# Nanobody mutations against a DUF3126 protein

The target is a DUF3126 domain-containing protein from Alphaproteobacteria, and the sequence used may be a single domain of it. The binder is a 120-residue nanobody, numbered sequentially rather than by an antibody scheme.

Target sequence: MTPAERAAVQAHLRRLFGNNRIAVTAPERKGGSVELKVGDEFIGTVHRDAEDGEVSYAIQIIVLSDDLEMPN

Starting nanobody: DVQLVESGGGLVQAGGSLGLSCAASGTIGFVLRYGWYRQAPGKQREMVATSLLGRFLNYADSAKGRFTISRDNAKNTVYLQMNSLKPEDTAVYYCNYLLVGSSGGLAQYWGQGTQVTVSS

Co-folded model of the target and the binder:
């Protein structure tokens, strides 16, 4: 993903999630996935897909079972 | 397939407090984000407070230190506690959910709104 693509995805997700601390950052390692964060906390990855002649961005969010809200 | 009903609005004097509630009914899937938005006359709707993934709180600068968002999972109810109210907080307050729906797609729901009026 180009820097411009990361910025556009970041702006979209900030609007969608209502959270201005959302960041879409380049991977720390060559060949790694683009990272999705809130502030400094990693919550997932962003993947560019160009199949079928159309560009899309798949957002993977990792949720740990301990983070799920427990029913009373 | 989800209905949201806000309550708790009303007239309050400046410096006062007010608690809003948003009861959700219907089939509620995974809650990605919940929050409160407001719209004053002649202005665009603005975010007031949100919770992303149940753990990342975000407040508008105008609300920080005065407003608190919370949720009671057992009652499927979201709250906004508003303290130190100012006339500029006068608006219709809307709750909003962003969910992963039963079909696996994202679905957004809004309540009808509750009026908050803060007199000087």
């Amino acid at each position: 993903m180009t820097p411009a693509e990361r910025a556009a995805v970041q702006a979209h997700l900030r609007r969608l999630f209502g959270n201005n601390r959302i960041a879409v950052t380049a991977p720390e390692r060559k060949g790694g996935s683009v990272e999705l964060k809130v502030g400094d906390e990693f919550i997932g990855t962003v993947h560019r897909d160009a199949e079928d002649g159309e560009v899309s961005y798949a957002i993977q969010i990792i949720v740990l079972s301990d983070d799920l809200e427990m029913p009373n | 397939d989800v209905q949201l009903v806000e309550s708790g609005g009303g007239l309050v004097q400046a410096g006062g407090s007010l608690g809003l509630s948003c009861a959700a009914s219907g089939t509620i899937g995974f809650v990605l984000r919940y929050g409160w938005y407001r719209q004053a006359p002649g202005k665009q709707r603005e975010m007031v407070a949100t919770s992303l993934l149940g753990r990342f709180l975000n407040y508008a600068d105008s609300a920080k230190g005065r407003f608190t968002i919370s949720r009671d999972n057992a009652k499927n109810t979201v709250y906004l506690q508003m303290n130190s109210l100012k006339p500029e907080d006068t608006a219709v307050y809307y709750c909003n959910y962003l969910l992963v729906g039963s079909s696996g797609g994202l679905a957004q729901y809004w309540g009808q709104g509750t009026q908050v009026t803060v007199s000087s």

The target site spans helix residues such as L16, F17 and D67, strand residues such as E41, I43 and I61, and loops that include G18, N19 and E69. All structures and binding effects here come from computation, not measurement. Each design is compared with the baseline, the best design so far.

## R to F at position 33, R to I at position 55

The predicted effect of this pair is negative. It removes a positive charge from each of CDR1 and CDR2, but neither the start nor the variant docks reliably, so contacts cannot explain the result.

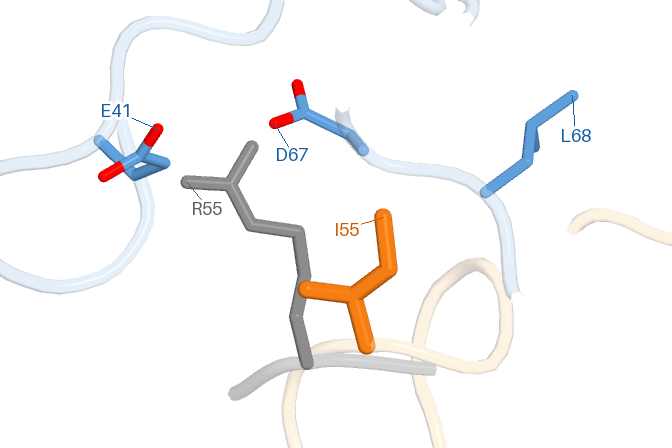
R to I at position 55, with the old side chain gray, the new one orange, and target E41, D67 and L68 blue. Dashes in these pictures mark polar contacts in a single prediction; only those that persist from model to model count as bonds in the text.

## L to Y at position 53, R to Y at position 55

Computed binding goes down with these two tyrosines in CDR2. The binder's placement remains uncertain, and the two effects cannot be separated.

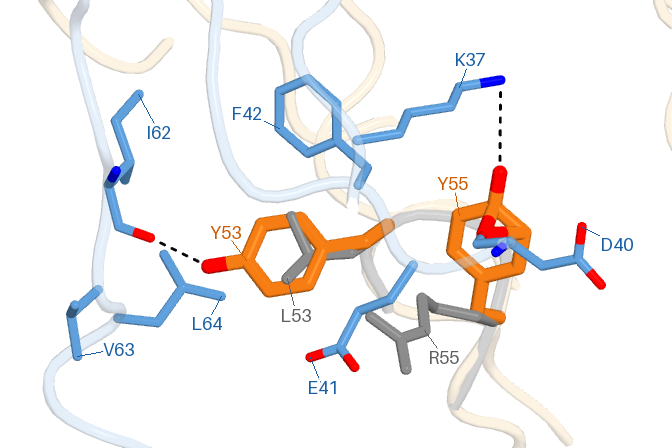
L to Y at position 53 and R to Y at position 55 near target E41, F42 and V63, with the old binder overlaid on the new pose.

## L to F at position 98

This CDR3 mutation is expected to reduce affinity. Phenylalanine adds aromatic bulk, but there is no trustworthy pose in which to judge its fit.

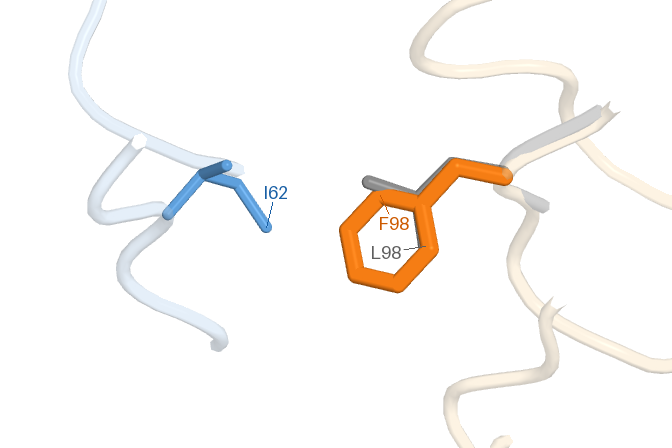
L to F at position 98 near target I62, with the old binder overlaid on the new pose.

## L to V at position 98

With the smaller valine, the predicted effect is also negative. The complex is still unresolved, leaving the cause unclear.

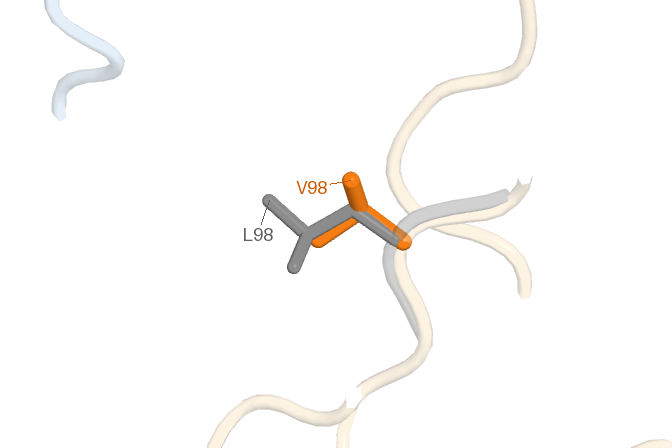
L to V at position 98, with the old binder overlaid on the new pose and no target residue close enough to draw.

## F to L at position 30, T to K at position 50

Computed binding falls. CDR1 loses a ring and CDR2 gains a charge, without yielding an interface that can be interpreted. The start remains the baseline.

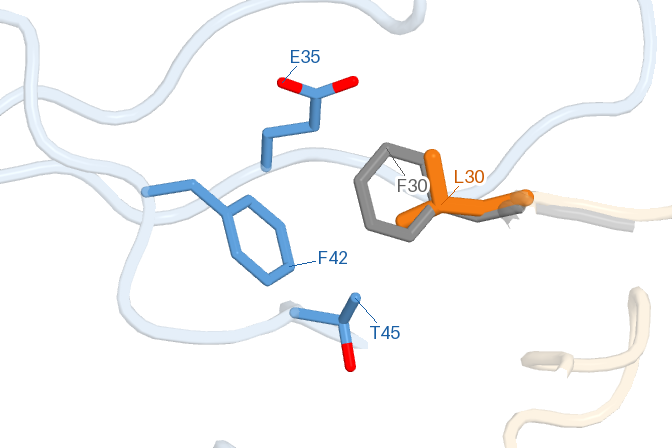
F to L at position 30 near target E35, F42 and T45, with the old binder overlaid on the new pose.

## R to M at position 33, L to N at position 99

This design is expected to enhance affinity greatly. A well-defined pose emerges, with M33 in CDR1 resting against target F17, while N99 in CDR3 makes no consistent contact. Flexible, nonpolar methionine plausibly suits that ring better than arginine does, although neither mutation is tested alone. Both enter the new baseline.

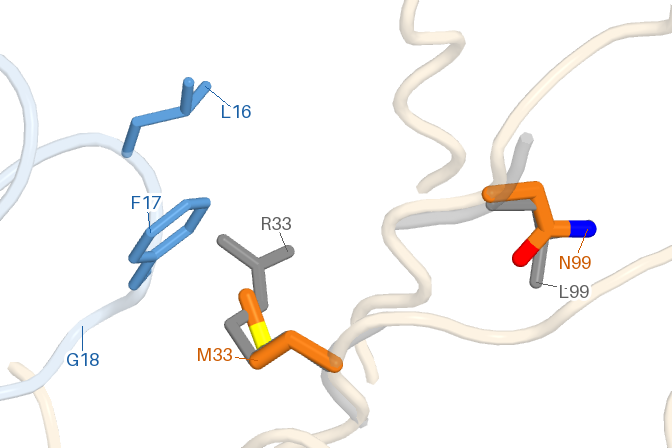
R to M at position 33 and L to N at position 99, with target L16, F17 and G18.

## T to Q at position 50, L to I at position 53

The predicted effect of these CDR2 mutations is negative. Binder T50 touches target G18 and hydrogen-bonds to its backbone; the longer Q50 bonds to target N19 and the backbone of F17 and G18. Binder I53 keeps leucine's contact with target I61 and adds I43.

However, binder N58 loses its backbone bond to target G18 and its contact with N19. The new contacts may come at the cost of a neighbor's more useful ones.

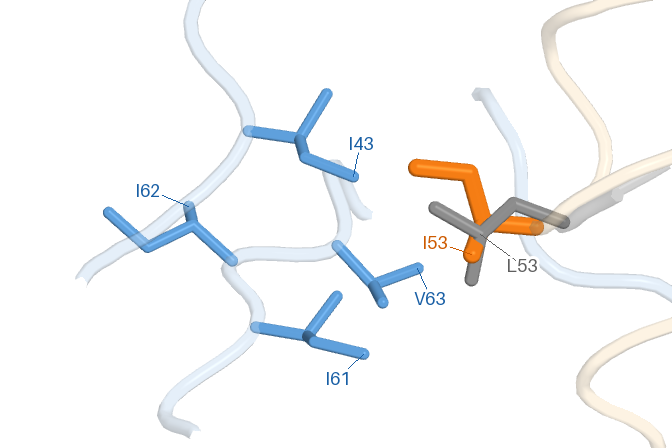
L to I at position 53, with target I43, I61, I62 and V63.

## T to L at position 50, L to H at position 52

Computed binding drops sharply, and the pose becomes uncertain. Leucine lacks the hydroxyl that T50 can offer the target G18 backbone, and histidine is more polar than the L52 that lies against target F17. Either change could be responsible.

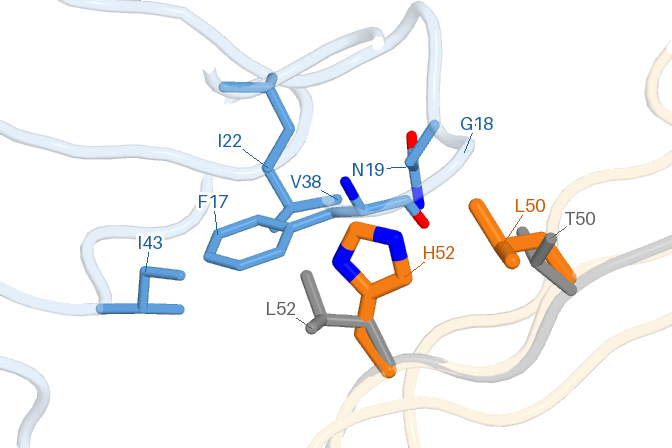
T to L at position 50 and L to H at position 52, overlaid on the baseline pose near target F17, G18 and N19.

## G to R at position 54

Predicted affinity is essentially unchanged. In CDR2, glycine only grazes target E69, whereas arginine contacts D67 and E69 and hydrogen-bonds to the backbone of D67 and L68. The cost of ordering a long side chain may cancel these gains. The baseline keeps glycine.

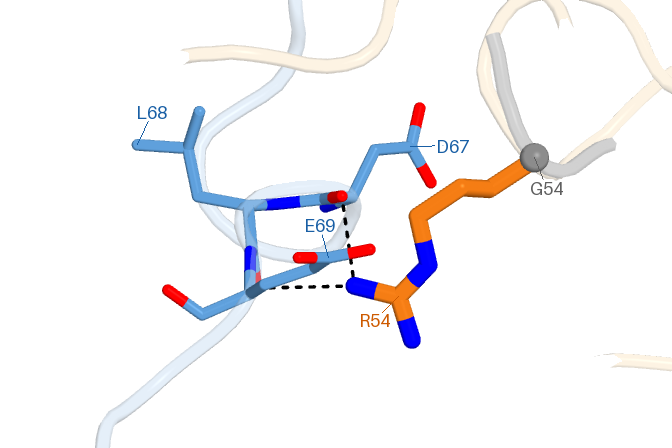
G to R at position 54, with target D67, L68 and E69.

## L to Y at position 53, L to F at position 106

Computed binding goes up. Binder Y53 trades leucine's contact with target I61 for V63 and D67. In CDR3, where L106 only brushes target L16, F106 reaches L13, L16, F17 and I59. Fuller coverage of this hydrophobic patch is a plausible reason, though the gain belongs to the pair. Both mutations carry forward.

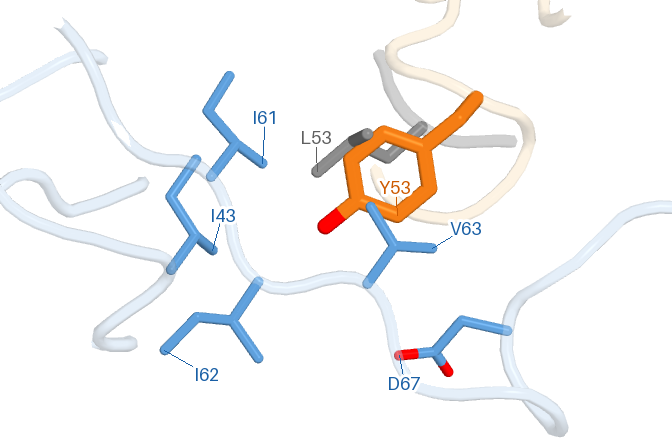
L to Y at position 53, with target I61, V63 and D67.

## L to V at position 98, on the current baseline

Here the predicted effect is positive, and V98 joins the baseline. Leucine and valine both contact target L16 and F17, so the partners alone do not explain it. The same mutation lowers computed binding in the starting design, suggesting that the shorter side chain helps only once the surrounding interface is established.

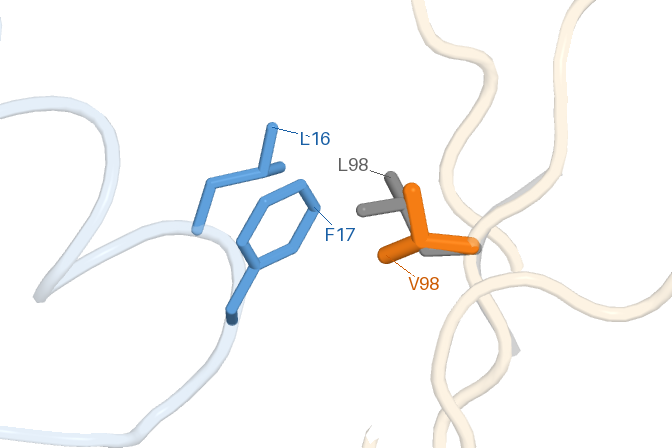
L to V at position 98, with target L16 and F17.

## F to Y at position 56, N to Y at position 58

This CDR2 pair is expected to reduce affinity severely, and docking is no longer reliable. In the baseline, F56 sits against target V38, E41 and I43, while N58 bonds to the target G18 backbone and touches N19. An added hydroxyl at 56 may be costly to bury, and a ring at 58 probably cannot reproduce asparagine's bond.

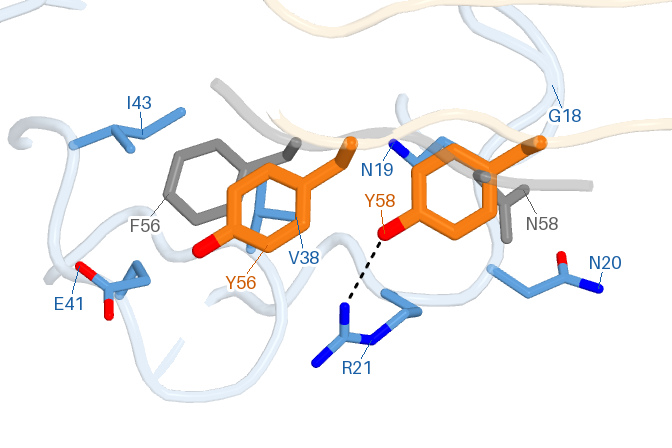
F to Y at position 56 and N to Y at position 58, with target G18, N19, V38, E41 and I43.

## R to Y at position 55

The predicted effect is strongly negative. R55 in CDR2 forms salt bridges with target E41 and D67, while tyrosine hardly reaches D67. Binder Y53 also loses its D67 contact. This single mutation suggests that the positive charge both pairs with the acids and holds the neighboring ring in place.

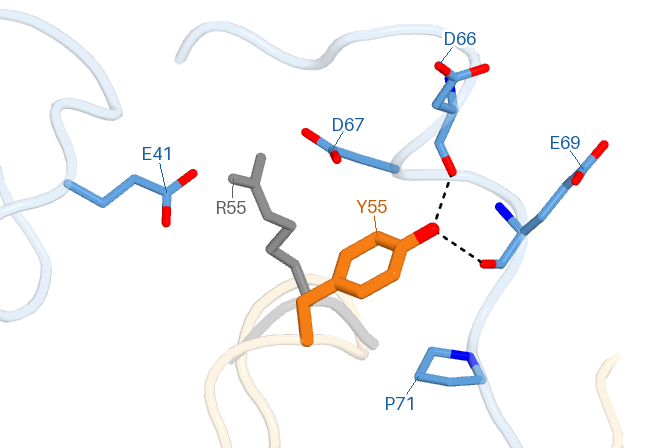
R to Y at position 55, with target E41, D66, D67 and E69.

## N to H at position 58

Computed binding goes down steeply, leaving no dependable pose. Histidine can form hydrogen bonds, but its ring differs from an amide in size and geometry. The fit against target G18 and N19 appears to need more than polarity alone.

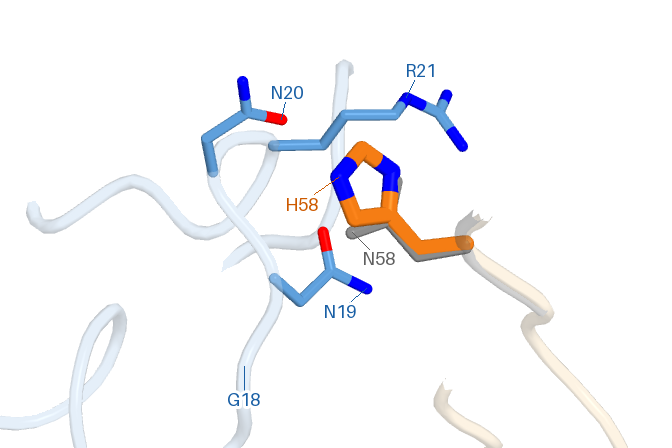
N to H at position 58, overlaid on the baseline pose near target G18, N19, N20 and R21.

## T to E at position 50, Y to F at position 53

A large loss of affinity is predicted, along with an ill-defined complex. Glutamate brings a negative charge to where T50 bonds with the target G18 backbone, and F53 drops the hydroxyl from the ring beside target V63 and D67. The first change is chemically more drastic, but their shares are unknown.

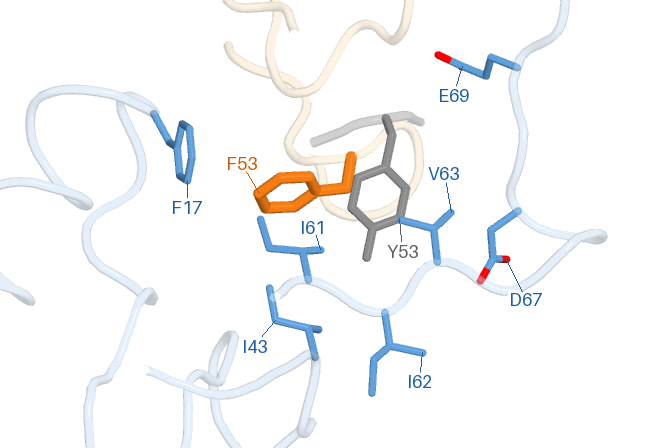
Y to F at position 53, overlaid on the baseline pose near target I61, V63 and D67.

## T to V at position 50, L to F at position 52

These mutations are expected to reduce affinity greatly, and the binder has no settled position. Valine is about threonine's size but has no hydroxyl to offer target G18. Phenylalanine may also crowd target F17, where L52 fits.

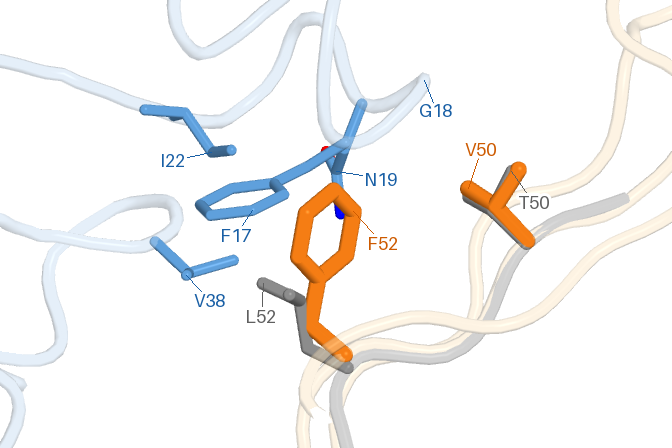
T to V at position 50 and L to F at position 52, overlaid on the baseline pose near target F17, G18 and N19.

## F to R at position 56

Computed binding falls far below the baseline, and the pose is again uncertain. Although target E41 is acidic, F56 also covers the nonpolar target residues V38 and I43, which probably suit a plain ring better than a charged group.

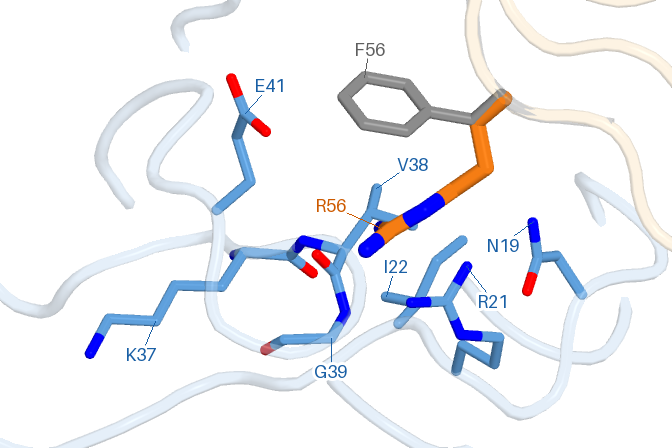
F to R at position 56, overlaid on the baseline pose near target R21, V38 and E41.

## What the predictions favor

The best design carries M33, Y53, V98, N99 and F106, and its predicted binding is far better than that of the start.

Final nanobody: DVQLVESGGGLVQAGGSLGLSCAASGTIGFVLMYGWYRQAPGKQREMVATSLYGRFLNYADSAKGRFTISRDNAKNTVYLQMNSLKPEDTAVYYCNYVNVGSSGGFAQYWGQGTQVTVSS

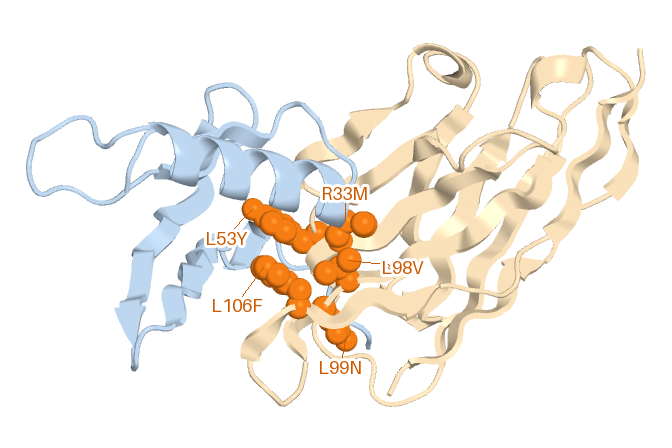
The final complex, with the target pale blue, the binder pale orange and side chains that differ from the start as orange spheres.

The predictions favor nonpolar side chains around target L16 and F17, supplied here by binder L32, M33, L52, V98 and F106. Of these, only compact V98 has a benefit shown in isolation, and only in an established interface.

In CDR2, they favor small polar side chains, T50 and N58, that hydrogen-bond to the target G18 backbone. They also favor a positive R55 between target E41 and D67, and a nonpolar F56 ring over target V38 and I43, with binder Y53 beside target V63 and D67.

The predictions argue against removing the charge at binder position 55, adding one at 56, or placing a ring at 58. Every design that replaces T50 or L52 also fares worse, though always with a second mutation present. Extra contacts alone, as with R54, do not guarantee higher computed affinity.